# A nanobody against a phage protein

The target was a phage protein, or possibly one domain of it. The binding site was a largely acidic surface where an exposed strand lay beside a helix and several loops.

Target sequence: MPEQKIVFIQQAPVIRDENGFFQHPDMPDFDEGDGEKCKAWVAEQALEVGMVELEYASDKAVADRYFEAGDPDCSYWEPDRPDGEGWFCLAIHDTDDGPVCWWARRVVTP

Starting nanobody: EVQLVESGGGLVQTGDSLRLSCAASGSKSVDDEMAWFRQAPGKQRELVARVNIGGAADYADFAKVRFTISRDTAKQTVYLQMSSLRPEDTAVYYCAVYDFNRKYWGQGTQVTVSS

Backbone model:
């Protein structure tokens, strides 16, 4: 069967857990030091990737609530989208600086 | 270990342009997610611009028309080109790099815009 080709990641339903975290099932796990792997994957997938941080959310009350509460619950946070059309969520995960959301869109031009 | 060194700040007049530089060294590269933030006296630090993995740039509303973020991998430097500067742009400008688990900050460079 001849037609195997790279399967490009697509938007998936964003099913957030009880703390509001999410990982796209087709996104690789990336840790500290994985910058090169991440850049290679992003290029292979023909994506641009944008990150937004709860700490710098446009709604300051959401950020204040999270950091004052002192627990990992960010379920009430609706992460800001980056500028432009076509963004879909790859992940919402905790970091040492608080939760972040990764957005992606396809780099497509005719 | 990551070191970020901002430069290019100074005193300029309303309407001037200014180019800030951020040199990155250590275990991070300017190909990682890099950002410029600013903090004016008495205000909270705010995002100005970032360049993401994959090369997309994103800007705060106040910066979309007047500022441009770019990078030069050969020089390991990220730039913020600022045009049509106004007194409200007066702030310390910081660059930052993100490693999936935290941000690393430079020490900042002062930009002062006089009328």
């Amino acid at each position: 069967m001849p037609e195997q080709k790279i399967v490009f990641i697509q938007q998936a339903p964003v099913i957030r857990d009880e703390n509001g975290f999410f990982q796209h099932p087709d996104m690789p796990d990336f840790d500290e030091g994985d910058g090169e792997k991440c850049k290679a994957w992003v290029a292979e997938q023909a994506l641009e990737v944008g990150m937004v941080e709860l700490e710098y959310a446009s709604d300051k009350a959401v950020a204040d609530r999270y950091f004052e509460a002192g627990d990992p619950d960010c379920s009430y946070w609706e992460p800001d989208r980056p500028d432009g059309e076509g963004w879909f969520c790859l992940a919402i995960h905790d970091t040492d600086d608080g939760p972040v959301c990764w957005w992606a869109r396809r780099v497509v031009t005719p | 270990e990551v070191q970020l060194v901002e430069s290019g700040g100074g005193l300029v007049q309303t309407g001037d342009s200014l180019r800030l530089s951020c040199a990155a060294s250590g275990s991070k590269s300017v190909d990682d997610e890099m950002a410029w933030f600013r903090q004016a006296p008495g205000k909270q630090r705010e995002l100005v611009a970032r360049v993401n993995i994959g090369g997309a740039a994103d800007y705060a509303d106040f910066a979309k028309v007047r500022f441009t973020i770019s990078r030069d991998t050969a020089k390991q430097t990220v730039y913020l080109q600022m045009s049509s500067l106004r007194p409200e742009d007066t702030a310390v400008y910081y660059c930052a790099v993100y490693d999936f688990n935290r941000k690393y900050w430079g020490q900042g460079t002062q930009v002062t815009v006089s009328s």

Every structure and binding effect described here is a computer prediction rather than a measurement. Residues are numbered sequentially along each chain, without an antibody numbering scheme. Each step changed the running best, the top binder so far, and was compared with it.

## CDR3 and the edge of CDR2

The first step changed CDR3's Asn101 to Arg. The asparagine had packed against target Glu32 and Asp96 and hydrogen-bonded to the latter. With Arg101 in place, the binder was predicted to roughly match the running best, which stayed unchanged. Arginine kept a backbone bond to Asp96 and formed a salt bridge with target Asp31, apparently trading one polar contact for another.

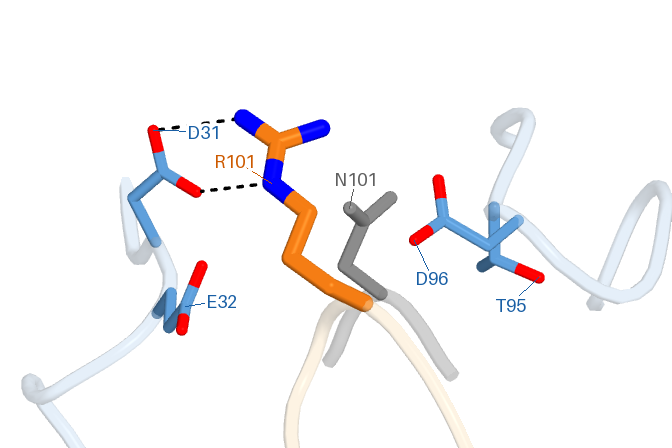
Asn101 to Arg near target Asp31, Glu32 and Asp96, with the old side chain gray, the new one orange and target residues blue. Throughout, dashed lines are the polar contacts of just the one model drawn; the text goes by what most predictions agree on, which may be fewer bonds.

Next, CDR2's Gly54, which grazed target Val42 and Leu47, was changed to Val. According to the prediction, this variant bound far worse than the running best. It had no reliable pose, so one can only infer that the loop needed glycine's small size or flexibility.

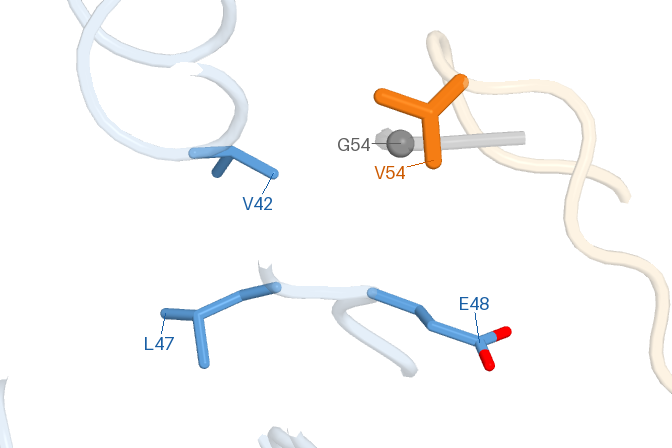
Gly54 to Val, overlaid on the earlier pose, near target Val42, Leu47 and Glu48.

A paired step in CDR3 changed Tyr98 to Glu and Asp99 to Tyr. Tyr98 had rested on target Met51 and Trp102, while Asp99 lay near the like-charged target Glu32. Introducing the pair sharply lowered predicted affinity. No dependable pose emerged, and although losing Tyr98's packing was a plausible cause, neither change was tested alone.

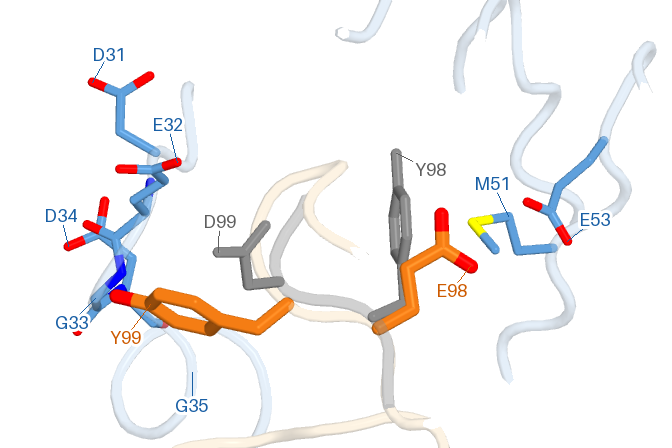
Tyr98 to Glu and Asp99 to Tyr, overlaid on the earlier pose, near target Glu32, Met51 and Glu53.

The following step changed Phe100 to Leu, replacing a CDR3 ring that packed on target Phe30, Cys38 and Trp102. This was predicted to be favorable for binding and was carried forward. Leucine kept those partners and added target Asp34 and Gly35, while binder Asp99 no longer sat as close to target Glu32. The smaller hydrophobic side chain probably fitted better beside the helix.

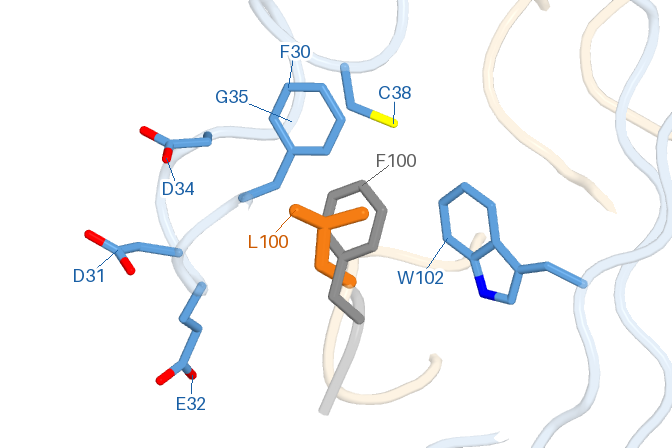
Phe100 to Leu among target Phe30, Asp34, Gly35, Cys38 and Trp102.

Then came Ala56 to Gly in CDR2, where the alanine's backbone hydrogen-bonded to target Glu48. The substitution greatly enhanced predicted affinity and joined the running best. Glycine hardly touched Glu48, but binder Asn52 now packed against that glutamate and hydrogen-bonded to it. Removing the methyl group may have let the loop settle against the strand, outweighing a lost salt bridge between binder Asp31 and target Lys39.

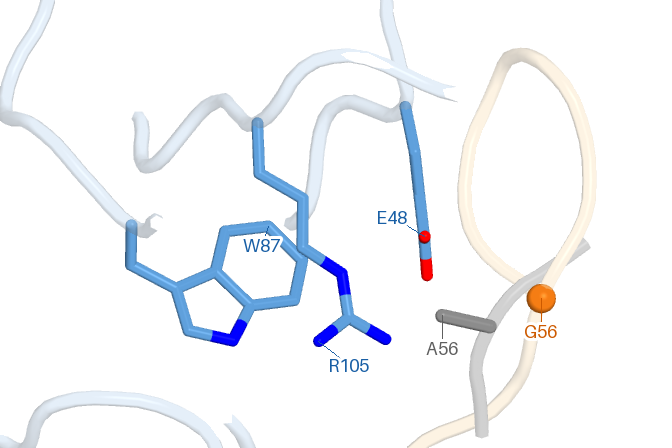
Ala56 to Gly near target Glu48, Trp87 and Arg105.

## Polar contacts across the three loops

The next step combined Lys28 to Thr in CDR1 with Asn101 to Gly. Lys28 had no lasting target contact, whereas Asn101 now hydrogen-bonded to both target Glu32 and Asp96. Introducing these changes was expected to lower binding greatly, and they were dropped. Thr28 also stayed clear of the target, and Gly101 lost the asparagine's bonds, making it the likelier cause.

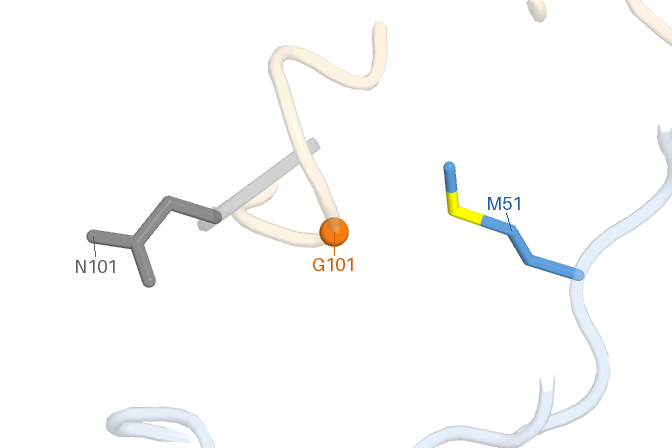
Asn101 to Gly near target Met51, with the old binder overlaid on the new pose.

Asn101 to Val was then paired with Tyr59 to Phe, at a CDR2 position that skimmed target Asp83. With both in place, the binder underperformed the running best in the prediction. Phe59 made no stable contact. Val101 kept the backbone bond to target Asp96 and packed on target Glu32, but its nonpolar side chain could not hydrogen-bond to either, which may have contributed.

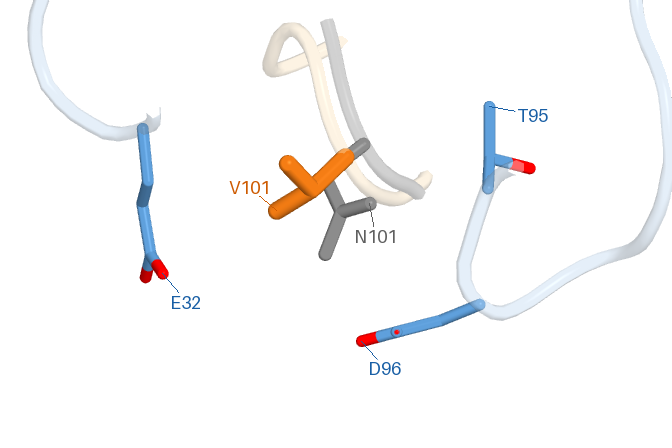
Asn101 to Val beside target Glu32, Thr95 and Asp96.

Another step changed Asp32 to Ile in CDR1 and Lys103 to Arg in CDR3. Asp32 had formed a salt bridge with target Lys39, and Lys103 had bridged target Glu53, Glu55 and Asp97. According to the prediction, the variant bound far worse than the running best. Ile32 packed on target Gly35 and Lys39 without a complementary charge, and Arg103 kept only the Glu53 bridge. Either loss could have mattered.

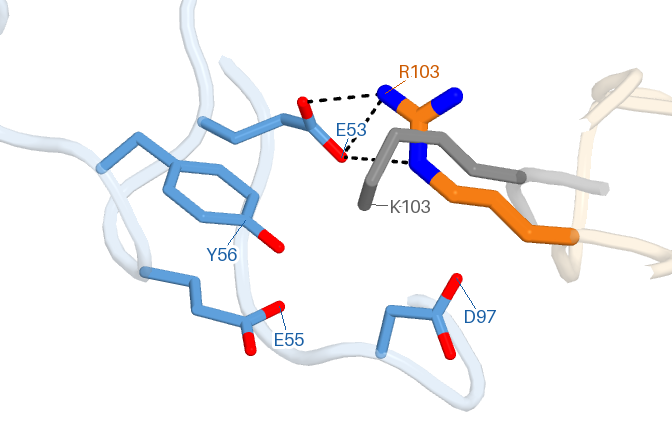
Lys103 to Arg facing target Glu53, Glu55 and Asp97.

In CDR2, Asn52 to Thr came with Gly56 to Thr. Asn52 had lain along target Glu48, Val49 and Gly50, while Gly56 only brushed Glu48. Introducing the two threonines lowered predicted affinity, and neither was kept. Both hydrogen-bonded to Glu48, but position 52 stopped packing on it. Their branched side chains perhaps suited this close approach poorly.

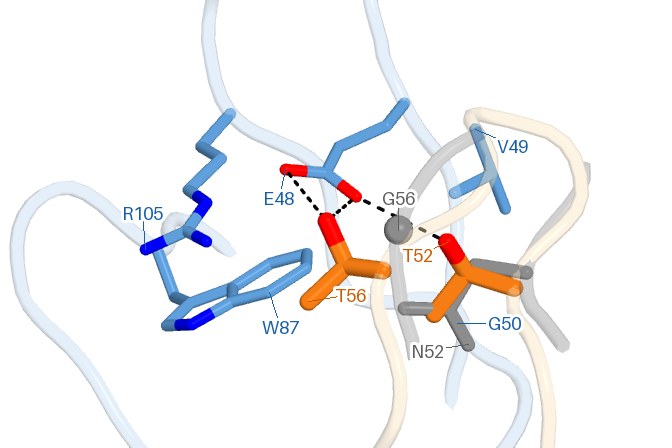
Asn52 to Thr and Gly56 to Thr along target Glu48, Val49 and Gly50.

Asn101 to Gly was then tried alone, removing the amide that bonded to target Glu32 and Asp96. It was predicted to be unfavorable for binding and was discarded. Glycine made only glancing contacts, and binder Lys103 lost its bridge to target Glu55. Together with the arginine and valine variants, this suggested that a polar side chain here helped anchor CDR3.

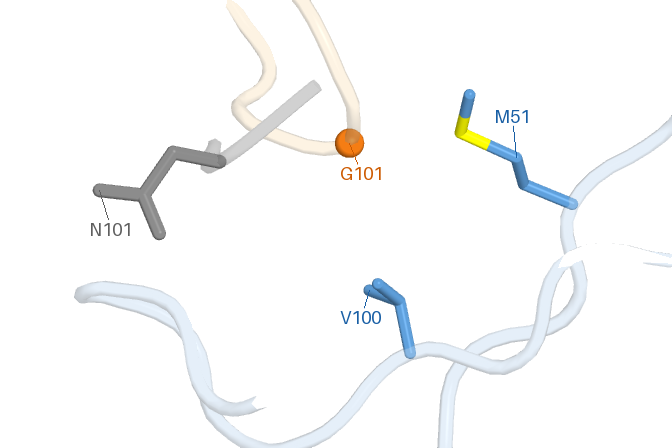
Asn101 to Gly near target Met51 and Val100, with the old binder overlaid on the new pose.

The next changes were Asp99 to Trp and Leu100 to Met. Asp99 had scarcely touched target Glu32, while Leu100 rested on target Cys38 and Trp102. The double substitution severely reduced predicted affinity and gave no trustworthy pose. Both variants with an aromatic residue at 99 had now fared this way, hinting at crowding, though each carried a second change.

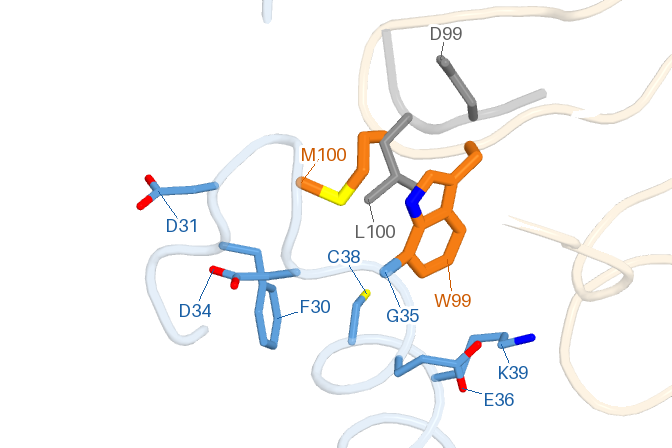
Asp99 to Trp and Leu100 to Met near target Asp34, Gly35 and Cys38.

## CDR1 and the target helix

Binder Asp32, the salt-bridge partner of target Lys39, was next changed to Tyr. Introducing it was expected to lower binding, so the aspartate stayed. The pose shifted as tyrosine packed on target Glu32, Gly35, Cys38 and Trp102, and binder Glu33 and Asn52 lost hydrogen bonds to the strand. The new packing apparently did not repay the lost polar contacts.

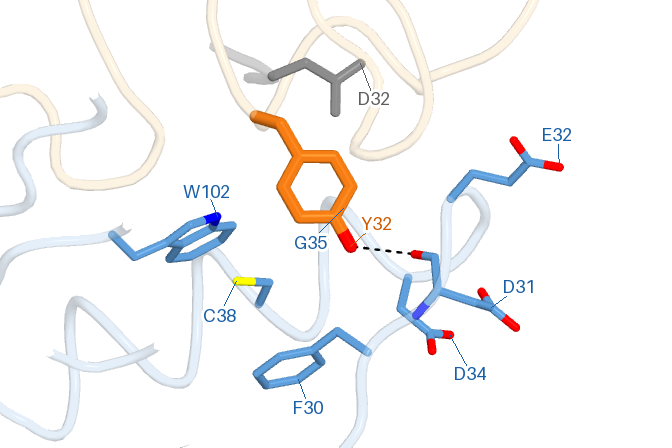
Asp32 to Tyr near target Glu32, Gly35, Cys38 and Trp102, with the old binder overlaid on the new pose.

The flanking positions followed, with Asp31 to Phe and Glu33 to Gln. Binder Asp31 had grazed target Lys39, and Glu33 had packed on target Met51 and hydrogen-bonded to its backbone. With this pair in place, the binder was predicted to outperform the running best, and it took over that role. Gln33 preserved both interactions, Phe31 still only grazed Lys39, and binder Ile53 gained packing on target Val49. Shedding two negative charges near an acidic surface may have helped, but neither change could be credited alone.

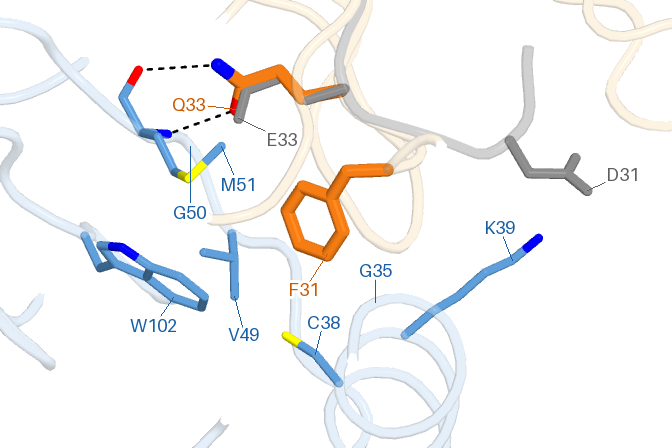
Asp31 to Phe and Glu33 to Gln near target Lys39, Val49 and Met51.

One step then combined Phe31 to Tyr with CDR3's Arg102 to Asn. The old residues had lightly touched the target, Phe31 at Lys39 and Arg102 at Asp96 and Asp97. According to the prediction, the variant bound worse than the running best. Neither replacement made a firm contact, and binder Asn101 lost its bonds to the backbone of target Asp96. Removing a positive charge beside that acidic loop may have loosened CDR3.

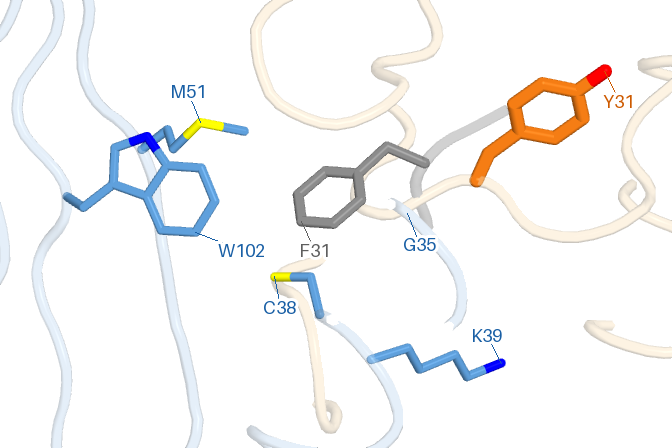
Phe31 to Tyr near target Gly35, Cys38, Lys39 and Trp102.

## The target strand and its surroundings

Asn52 to Thr returned on its own, replacing the amide that packed on and bonded to target Glu48. Introducing it lowered predicted affinity, so asparagine remained. Threonine still lay on target Val49 and Gly50 but lost both interactions with Glu48, suggesting that asparagine's reach and shape suited this spot.

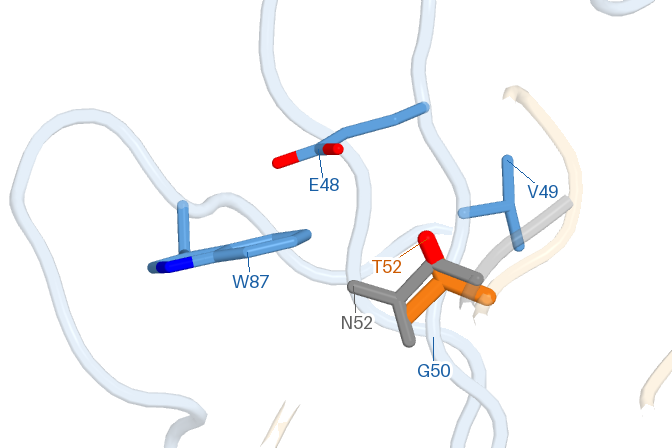
Asn52 to Thr beside target Glu48, Val49 and Gly50.

Next came Gly56 to Ala with Arg102 to Lys, at positions that brushed target Glu48 and the target Asp96 loop, respectively. The pair was predicted to be strongly unfavorable for binding. Both new residues made similarly faint contacts, but binder Asn52 stopped packing on Glu48 and Ile53 on target Val49. This fitted the earlier preference for glycine at 56, although the lysine may also have contributed.

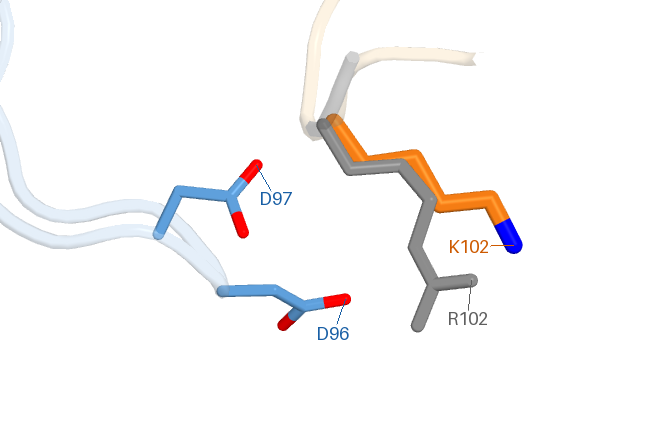
Arg102 to Lys near target Asp96 and Asp97.

Ser29 to Asn, at a CDR1 position without steady contacts, was combined with Asn52 to Lys on the target strand. These substitutions greatly reduced predicted affinity and were set aside. Asn29 just reached target Lys39, while Lys52 left the strand for a salt bridge with target Asp83. The pose moved and binder Ile53 lost its backbone bond to target Val49, probably a greater cost than the new bridge could offset.

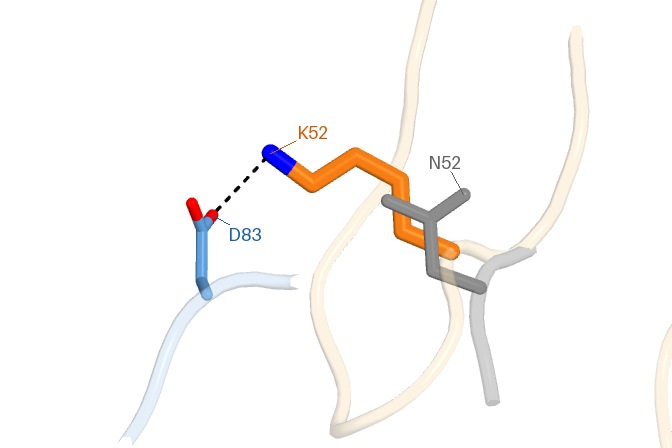
Asn52 to Lys near target Asp83, with the old binder overlaid on the new pose.

Another step changed Gly56 to Phe, beside target Glu48, and Tyr98 to Asp. The tyrosine had packed on target Met51 and Glu53 and hydrogen-bonded to the latter. Introducing both was expected to lower binding greatly, and neither was retained. Phe56 packed on Glu48, but the backbone bond between binder Ile53 and target Val49 disappeared, and Asp98 put a negative charge near Glu53. Crowding and repulsion were both plausible causes.

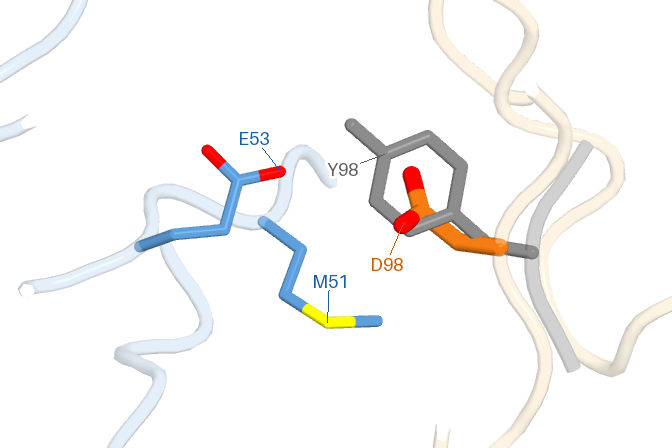
Tyr98 to Asp facing target Met51 and Glu53.

Lys28 to Thr was then paired with Asp99 to Glu. Lys28 had no steady partner, and Asp99 only skimmed target Met51. With these changes in place, the binder was predicted to outperform the running best, and both were kept. Thr28 brushed target Gly35 and Glu36, while Glu99 made no lasting contact, so direct contacts explained little. The benefit may have been indirect, since binder Phe31 now packed on target Trp102 and binder Arg102 formed a salt bridge with target Glu32.

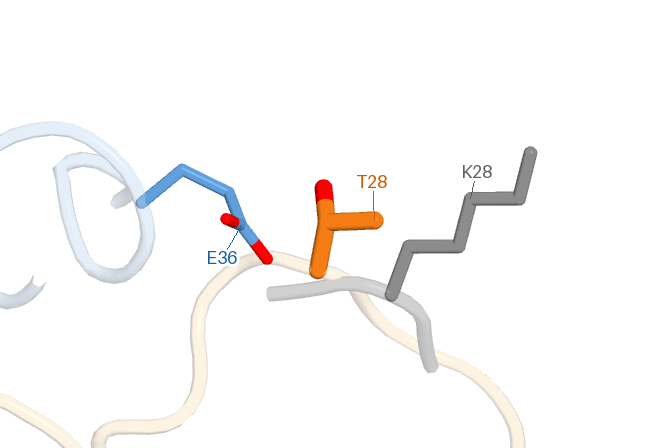
Lys28 to Thr near target Glu36.

## The whole interface

The best design overall carried Lys28 to Thr, Asp31 to Phe, Glu33 to Gln, Ala56 to Gly, Asp99 to Glu and Phe100 to Leu. It was predicted to bind far better than the starting nanobody, with a confidently modelled interface.

Final nanobody: EVQLVESGGGLVQTGDSLRLSCAASGSTSVFDQMAWFRQAPGKQRELVARVNIGGGADYADFAKVRFTISRDTAKQTVYLQMSSLRPEDTAVYYCAVYELNRKYWGQGTQVTVSS

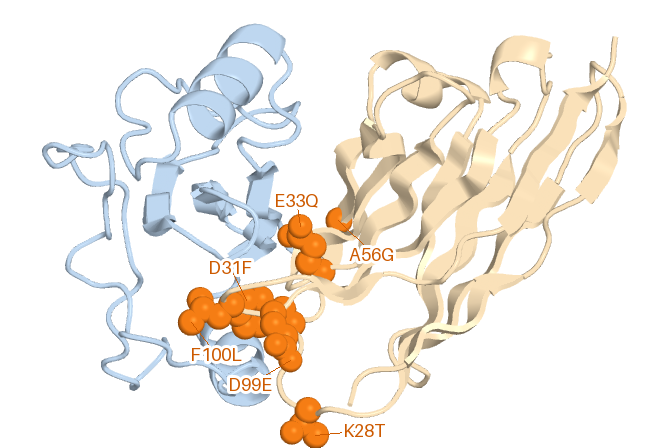
The final complex, with the target pale blue, the binder pale orange and side chains that differ from the start as orange spheres.

Along the target strand, the predictions favored a close-fitting CDR2, with Asn52 bonding to target Glu48, Ile53 pairing with the backbone of target Val49, and glycines at 54 and 56. Near the helix, they favored leucine over phenylalanine at binder position 100 and retained Asp32 facing target Lys39. Binder Phe31, Gln33 and Tyr98 covered target Met51, with Phe31 also reaching target Cys38 and Trp102.

The target's acidic loops called for polar or positive partners in CDR3: asparagine or arginine at 101, Arg102 near target Glu32 and Asp96, and Lys103 among target Glu53, Glu55 and Asp97. The predictions argued against added bulk in CDR2, glycine at 101 and tyrosine at 32. Less certainly, because these changes came only in pairs, they also disfavored an acid at 98 and an aromatic ring at 99.